Mutations in an antibody Fv modelled against an Lrp/AsnC ligand binding domain

Target, the Lrp/AsnC ligand binding domain-containing protein of Dactylosporangium darangshiense: MTSSPATWAGDVQAVVLVRTVDPGAARLQRLLRRVPGVSAAWYLAGDADLLLLVSCQGLPELRRLITRLRIEGGATATTTHLVLRRLDAGADQAS

Starting Fv: VH: EVQLVESGGGLVQPGGSLRLSCAASGFTVSNYYMHWVRQAPGKGLEWIGEIFPKAEYTNVHEKFKDRFTISVDKAKNSAYLQMNSLRAEDTAVYYCTRGGGDGDSPYLLAVWGQGTLVTVSS VL: DIQLTQSPSSLSASVGDRVTITCRASESLDWFTVTFLQWYQQKPGKAPKLLIYAASNLQSGVPSRFSGSGSGTDFTLTISSLQPEDFATYYCQQDDRGYTFGQGTKLEIK

Co-folded model of the target and the binder:
């Protein structure tokens, strides 16, 4: 706990599930790379097409990111879950 | 026809302020990324910042953040660059440029104005 | 900021020549299937004009003698048969995180 990686920045952390007509579209990939605060993204099988890990300085910045996903990235739906706490099951625990 | 026309350049003393205007026609400014880019005489291009009003998003390079502000007036369909605390090294031609819109690559600097010259000298 | 270094800084060539200009980035500009590099042409007294986006895509209205290639940190703009109107300065530009231009390559026609 005292030596956790610095993978999160800002006051608000969220998991964002994204649906889109074309998950491989260049405009979505470009946006995901360029938007500050997106620390990880995965393609998913199932109802959602992508899962994003997001760190923002506040809810207004998170809202702006969701808007950009829809307008610039072509997201047709988003579902946002605020993160209360991350549980790290990394290599430190295995030793 | 899509056009951008910059104005407001001129001679200003060090420490002074100047507001550049970018009048847009053929499209609605608030639906696009609008950018400012400058070029010192005989030098290369330097990006200043961008605004995307529809997403309430503005991003000014850290080098300029404390002195330059980008804004849009929807009623006049215009973007602005407010420059304060000007220095001699701010002497340049200032361009506004439009990124893509909805469904395009919104980051490309694809439409450019003719530029307006700002000279900062005593 | 990601730094872009162009080579050469200037060159002279004759009409009909094949011309190659290179751009090297301080970091890879590739991510998955996208590349964050553009090429611009700027004629004296005029604004830059977008030629190539995403390393290799020809912008609409740009002559097919212009092409772009490369990946990672190394990129190339090629003019296959130089024309008199191609006298200009050429800039590469990255838009991965932020926006940075190369220092420019001045092309003079003999």
């Amino acid at each position: 706990m005292t030596s956790s990686p610095a993978t999160w920045a800002g006051d608000v952390q969220a998991v964002v599930l994204v649906r889109t007509v074309d998950p491989g579209a260049a405009r979505l990939q470009r946006l995901l790379r360029r938007v500050p605060g997106v620390s990880a993204a995965w393609y998913l099988a199932g109802d959602a097409d992508l899962l994003l890990l997001v760190s923002c300085q506040g809810l207004p910045e998170l809202r702006r990111l969701i808007t950009r996903l829809r307008i610039e990235g072509g997201a047709t739906a988003t579902t946002t879950h605020l993160v209360l706490r991350r549980l790290d099951a990394g290599a430190d625990q295995a030793s | 026809e899509v056009q951008l026309v910059e104005s407001g350049g001129g001679l200003v003393q060090p420490g002074g302020s100047l507001r550049l205007s970018c009048a847009a026609s053929g499209f609605t400014v608030s639906n696009y990324y609008m950018h400012w880019v400058r070029q010192a005489p005989g030098k290369g291009l330097e990006w200043i910042g961008e605004i995307f009003p529809k997403a309430e998003y503005t991003n000014v390079h850290e080098k300029f953040k404390d002195r330059f502000t980008i804004s849009v007036d929807k009623a006049k369909n215009s973007a602005y660059l407010q420059m304060n605390s000007l220095r001699a090294e701010d002497t340049a031609v200032y361009y506004c440029t439009r990124g893509g819109g909805d469904g395009d690559s919104p980051y490309l600097l694809a439409v450019w104005g003719q530029g307006t010259l700002v000279t900062v000298s005593s | 900021d990601i730094q872009l270094t162009q080579s050469p800084s200037s060159l002279s060539a004759s009409v009909g020549d094949r011309v190659t200009i290179t751009c090297r980035a301080s970091e890879s500009l590739d991510w998955f299937t996208v590349t964050f590099l553009q090429w611009y042409q700027q004629k004296p007294g005029k604004a830059p004009k977008l030629l190539i986006y995403a390393a290799s895509n020809l912008q609409s209205g740009v002559p097919s003698r212009f092409s772009g290639s490369g990946s990672g940190t190394d990129f190339t703009l090629t003019i296959s048969s130089l024309q008199p109107e191609d006298f200009a300065t050429y800039y590469c530009q990255q838009d991965d995180r932020g926006y940075t231009f190369g220092q420019g390559t001045k092309l003079e026609i003999k």

The site comprised two arginine-rich helical stretches of the target, A26 to R34 and R63 to E72. The antibody's light chain (LC) initially faced the first, and its heavy chain (HC) mainly the second. Antibody residues carry an HC or LC prefix and are numbered sequentially along each chain; unprefixed residues are the target's. All structures and binding effects were computed, and none was measured. Each round was compared with the best design up to that point, termed the template.

1. HC G101D, HC G103D and HC Y107S were introduced into CDR-H3. HC G101 had no lasting target contact, HC G103 grazed R27, and HC Y107 lay against L31, R34 and E72, hydrogen bonding to E72. Predicted binding improved, and this variant became the template. HC D103 formed a salt bridge with R27, HC S107 hydrogen bonded to R34, and HC D101 stayed clear of the target. The new charge pair plausibly contributed, although the mutations were not separated.

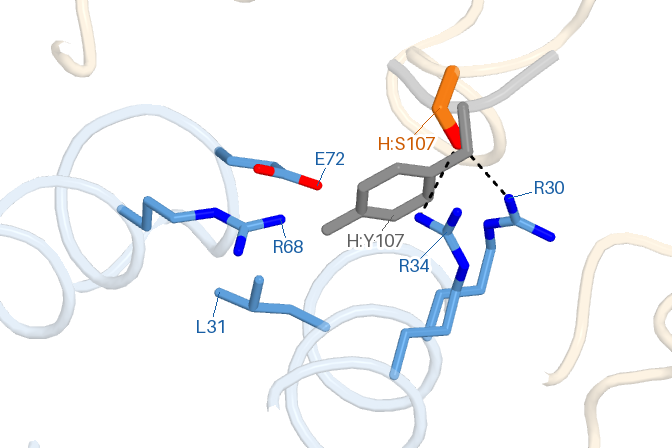
HC Y107S near R30, L31, R34, R68 and E72, with the old side chain gray, the new one orange and target residues blue. The close-ups each come from a single predicted structure, whose polar contacts are dashed; the text goes by what most predictions agree on, which may be fewer bonds.

2. LC F32D replaced a CDR-L1 ring that rested against Q29. The model indicated that adding it should make binding much weaker, and the template was kept. The variant could not be placed reliably on the target. A short carboxylate probably could not replace the ring's broad surface, despite the site's positive charge.

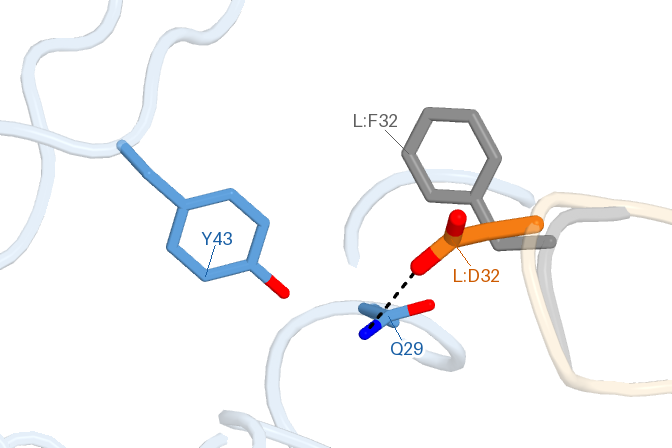
LC F32D with target Q29 and Y43.

3. HC E56W, LC F36S and LC R97Q were combined. HC E56 (CDR-H2) brushed R64, LC F36 (CDR-L1) lay across R30, R33 and R34, and LC R97 (CDR-L3) sat near the like-charged R33. The set was predicted to be strongly affinity-reducing and was dropped. No dependable complex emerged. Loss of the LC F36 ring may have outweighed any relief of charge repulsion, but the bulky HC W56 could also have been responsible.

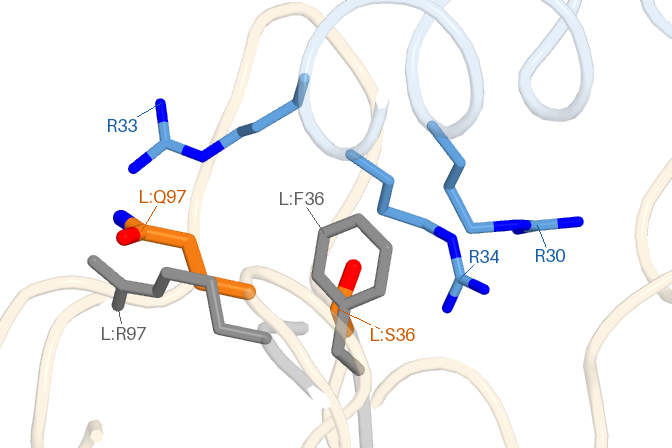
LC F36S and LC R97Q with target R30, R33 and R34.

4. HC P106V and LC D96E altered the two CDR3 loops. HC P106 made marginal contact with E72, and LC D96 formed a salt bridge with R33. Per the model, binding moved upward relative to the template, and both were carried forward. LC E96 retained the bridge, while HC V106 had no persistent contact. A longer acidic side chain or a less constrained CDR-H3 might have helped, but the contacts offered no clear explanation.

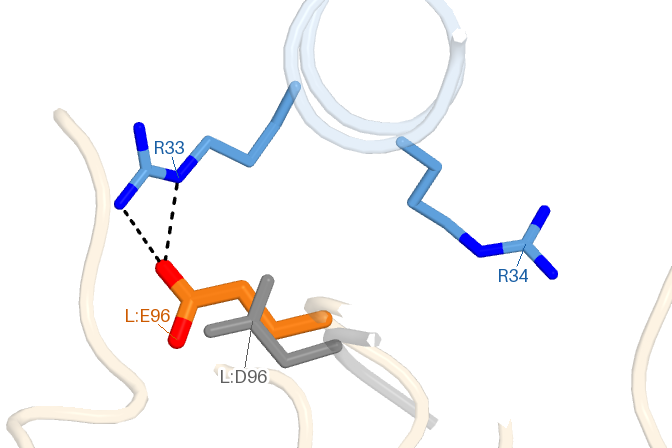
LC D96E with target R33 and R34.

5. HC K54L changed a CDR-H2 lysine that leaned on I71. The resulting binder was a predicted hit comparable to the template, and the mutation was not adopted. Leucine met I71 as lysine had, suggesting that this contact depended on aliphatic carbons and had little need of the charge.

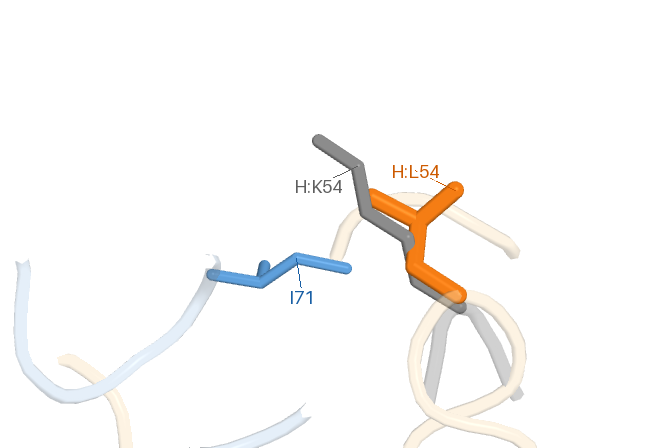
HC K54L with target I71.

6. HC L108V shortened a CDR-H3 side chain at the fringe of R30. Computed binding to the target improved, and the variant became the template. Valine remained just as peripheral, but HC D103 gained a main-chain hydrogen bond with R27, HC F52 gained contact with E72, and HC A55 reached I71. HC E56 lost contact with R64. The benefit therefore appeared indirect, perhaps because the smaller residue let the loops settle differently.

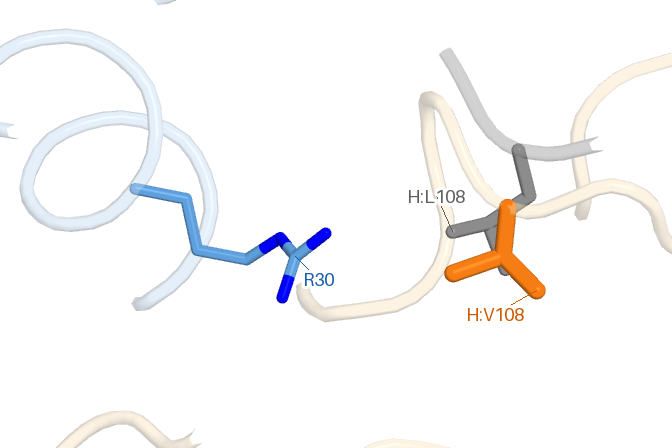
HC L108V with target R30.

7. HC F52L, HC D103N and LC D95V were made together. HC F52 (CDR-H2) covered I71 and E72. HC D103 hydrogen bonded to the backbone of A26 and R27 and paired with the R27 charge, while LC D95 (CDR-L3) formed a salt bridge with R30 and a main-chain hydrogen bond to R34. Adding these mutations was expected to make binding far weaker, and they were discarded. The binding mode became uncertain. Removing acidic partners of the arginines was a likely cause, though the lost ring may also have mattered.

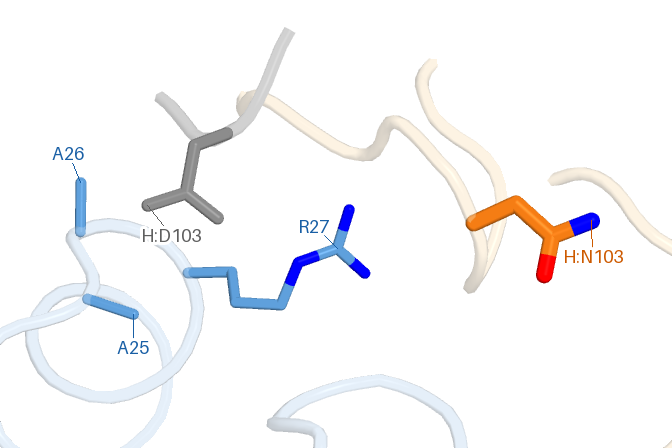
HC D103N overlaid on the template's pose, with target A25, A26 and R27.

8. LC F36E exchanged the ring spanning R30, R33 and R34 for an acid. Its computed annotation was strongly affinity-reducing, so the template stood. No well-supported arrangement of the complex was found. An aromatic face can lie against arginine stems and guanidinium groups, and opposite charge apparently could not substitute for that packing. The serine variant of round 3 fitted the same reading.

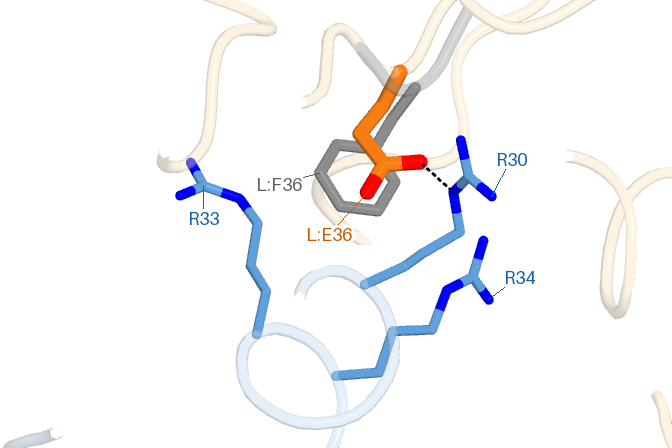
LC F36E with target R30, R33 and R34.

9. HC A55Y, LC W31F and LC T33S were combined. HC A55 (CDR-H2) sat against R68 and I71. In CDR-L1, LC W31 contacted Q29, L32 and R33, and LC T33 hydrogen bonded to Q29. Modelled binding moved sharply downward, and none was retained. The model did not settle on an orientation. Crowding at HC position 55 or reduced CDR-L1 surface could each have accounted for this.

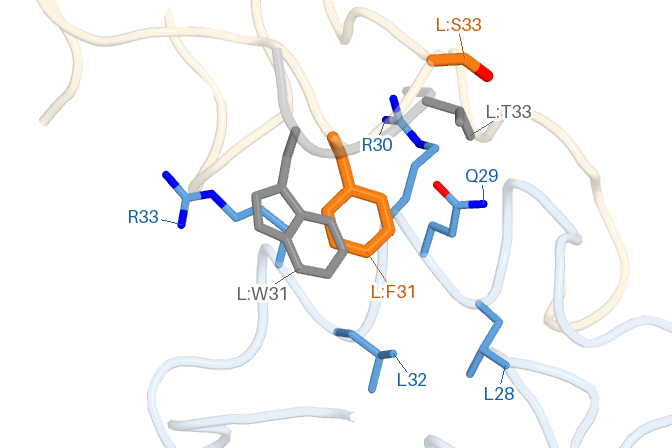
LC W31F and LC T33S overlaid on the template's pose, with target L28, Q29, R30, L32 and R33.

10. HC D103N was tested alone, at the aspartate engaging the backbone of A26 and R27 and the side chain of R27. This binder was predicted to be a much weaker hit than the template and was set aside. Its position on the target was unresolved. Asparagine has nearly the same shape but no charge, so the carboxylate itself seemed important. This mutation could have sufficed to explain round 7.

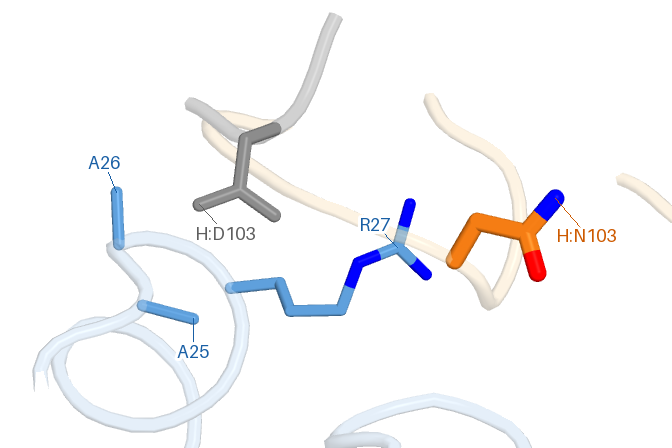
HC D103N superposed on the template complex, beside target A25, A26 and R27.

11. LC F32R replaced the phenylalanine that by now touched both Q29 and Y43, a target strand residue. Predicted binding was greatly reduced, leaving the template unchanged. No trustworthy docking geometry resulted. Since aspartate had also fared poorly here, loss of the neutral ring was a simpler explanation than the sign of the charge.

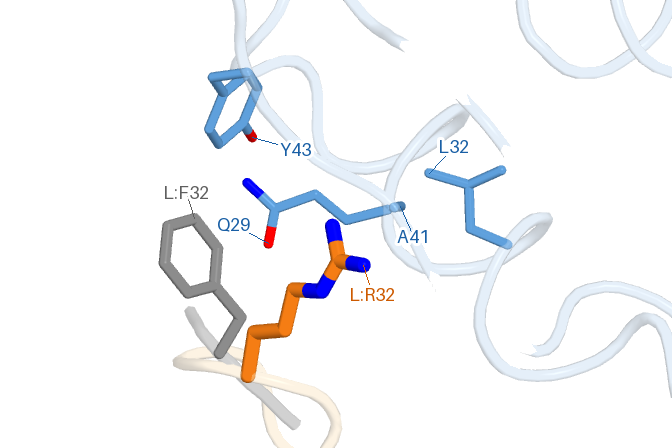
LC F32R overlaid on the template's pose, with target Q29, L32, A41 and Y43.

12. HC D103Y, LC T35E and LC D95W were introduced. The two aspartates paired with R27 and R30, respectively, and LC T35 (CDR-L1) hydrogen bonded to R30 through its main chain. The model implied that adding them should make binding far weaker, and they were not kept. The complex was poorly defined. Bulky rings had replaced both salt-bridging acids, and the new glutamate presumably did not compensate, though individual effects were unknown.

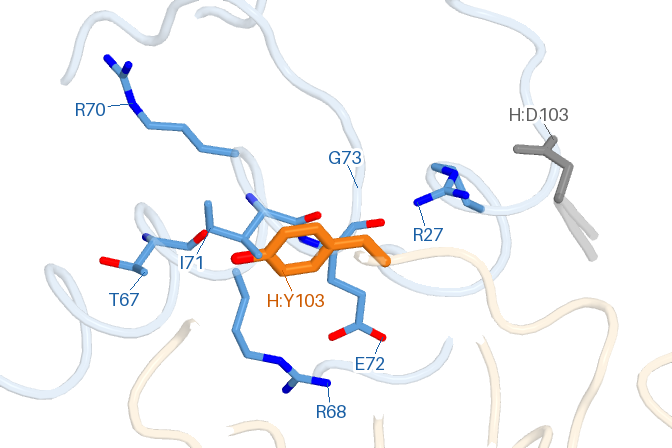
HC D103Y superposed on the template complex, with target R27, T67, R68, I71 and E72.

13. HC A55V and HC S107A were paired. HC A55 adjoined R68 and I71, and HC S107 by now hydrogen bonded to both R30 and R34. The pair was computed to be strongly affinity-reducing and was rejected. HC V55 additionally reached T67, and HC E56 gained a main-chain hydrogen bond to R64, but HC A107 only skimmed R34. The main-chain bonds from HC D103 to R27 and from LC D95 to R34 disappeared, as did contact between HC V106 and R27. Either the missing hydroxyl or a shift imposed by valine may have loosened this network.

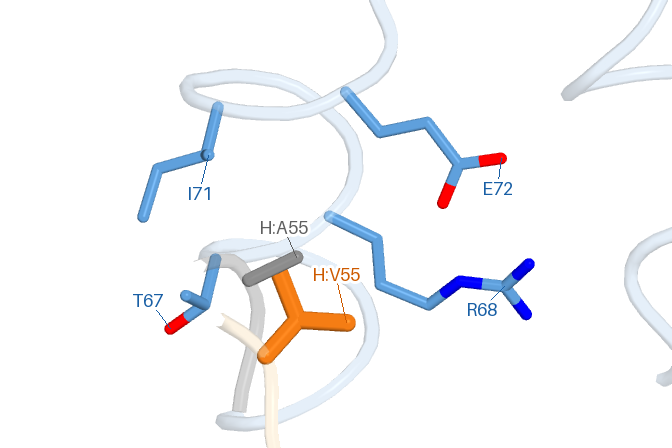
HC A55V with target T67, R68, I71 and E72.

14. HC Y57K, HC S107R and LC F32I were combined. HC Y57 (CDR-H2) lay along R68, HC S107 bonded to R30 and R34, and LC F32 met Q29 and Y43. Per the model, binding moved steeply downward, and the template remained. The variant had no credible placement. New positive charges facing arginines were probably unfavorable, although the loss of aromatic rings confounded this interpretation.

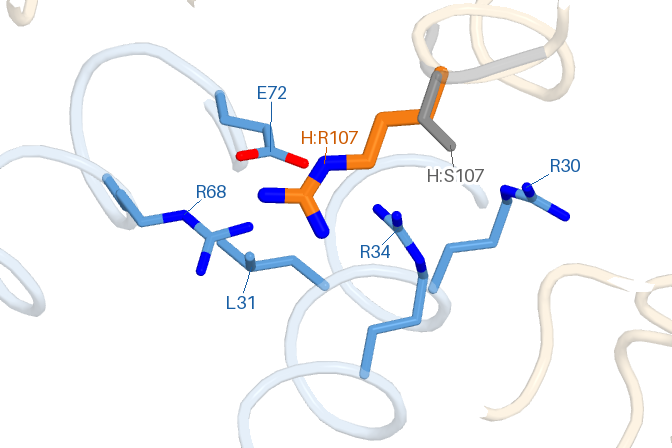
HC S107R overlaid on the template's pose, with target R30, L31, R34, R68 and E72.

15. HC Y33F and LC F32M were made together. HC Y33 (CDR-H1) hydrogen bonded to R68 and E72 and rested on the latter, while LC F32 contacted Q29 and Y43. The binder was modelled as a far weaker hit than the template and was not pursued. Its contacts could not be assigned with confidence. Removing the tyrosine hydroxyl, exchanging the LC ring for a flexible chain, or both may have been responsible.

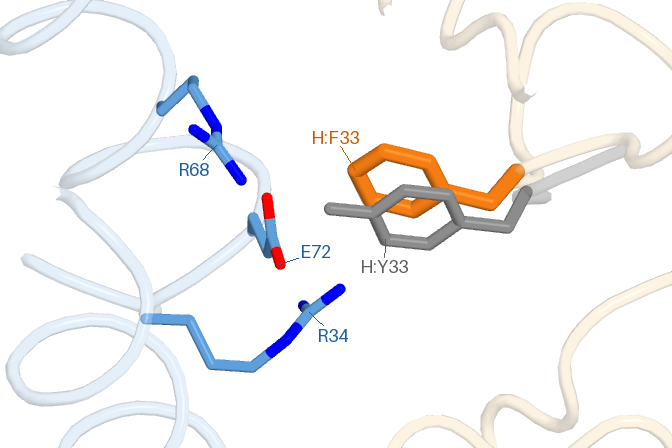
HC Y33F superposed on the template complex, with target R34, R68 and E72.

16. HC A55W enlarged the alanine next to R68 and I71. Predicted binding to the target was severely reduced, and alanine was retained. No convincing bound structure was obtained. Together with the tyrosine and valine variants, which carried other mutations, this suggested little spare room against the helix.

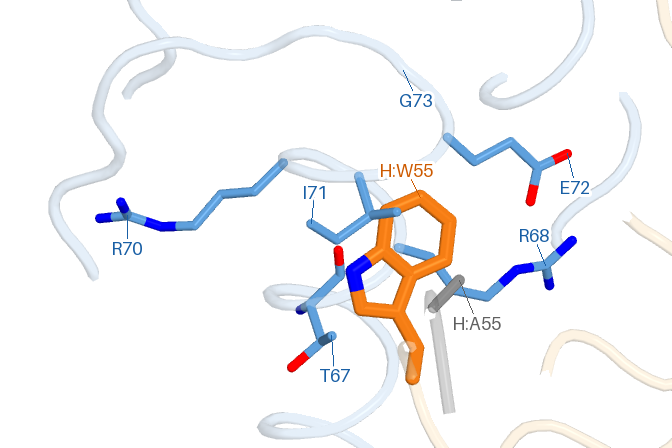
HC A55W overlaid on the template's pose, with target T67, R68, R70, I71 and E72.

17. HC Y33W replaced the tyrosine hydrogen bonded to R68 and E72. Adding it was expected to make binding much weaker, and it was not adopted. The modelled orientation was again unreliable. Tryptophan, like the phenylalanine of round 15, lacks the hydroxyl that can both accept from arginine and donate to glutamate. This was a likely cause, possibly compounded by its size.

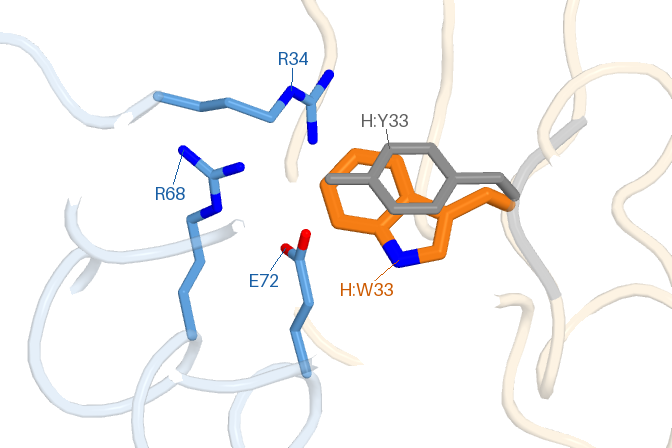
HC Y33W superposed on the template complex, with target R34, R68 and E72.

The best design overall was the template from round 6, carrying HC G101D, G103D, P106V, Y107S and L108V, plus LC D96E. Its interface was modelled with confidence, and its predicted binding was far better than that of the starting Fv.

Final Fv: VH: EVQLVESGGGLVQPGGSLRLSCAASGFTVSNYYMHWVRQAPGKGLEWIGEIFPKAEYTNVHEKFKDRFTISVDKAKNSAYLQMNSLRAEDTAVYYCTRGGDDDDSVSVLAVWGQGTLVTVSS VL: DIQLTQSPSSLSASVGDRVTITCRASESLDWFTVTFLQWYQQKPGKAPKLLIYAASNLQSGVPSRFSGSGSGTDFTLTISSLQPEDFATYYCQQDERGYTFGQGTKLEIK

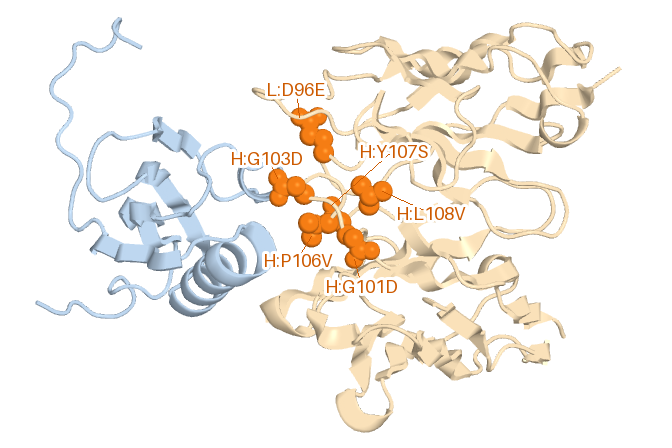
The final complex, with the target pale blue, the binder pale orange and side chains differing from the start shown as orange spheres.

The predictions favored a binder that met this target's arginines with well-placed acids and aromatic faces. HC D103 opposite R27 had the most direct support among the acids. LC D95 paired with R30 and LC E96 with R33, but neither was varied alone. Phenylalanine was preferred at LC position 36, across R30, R33 and R34, and at LC position 32, against Q29 and Y43. Tyrosine was favored at HC position 33, between R68 and E72. The best design also used a small hydroxyl at HC position 107 for R30 and R34, and valine outperformed leucine at HC position 108. HC position 55 appeared to need a small side chain, whereas HC position 54 accepted lysine or leucine against I71. The predictions argued against neutralizing HC D103, trading the CDR-L1 phenylalanines for charged residues, replacing HC Y33 or adding bulk at HC A55, and less directly against placing positive charges opposite the arginines.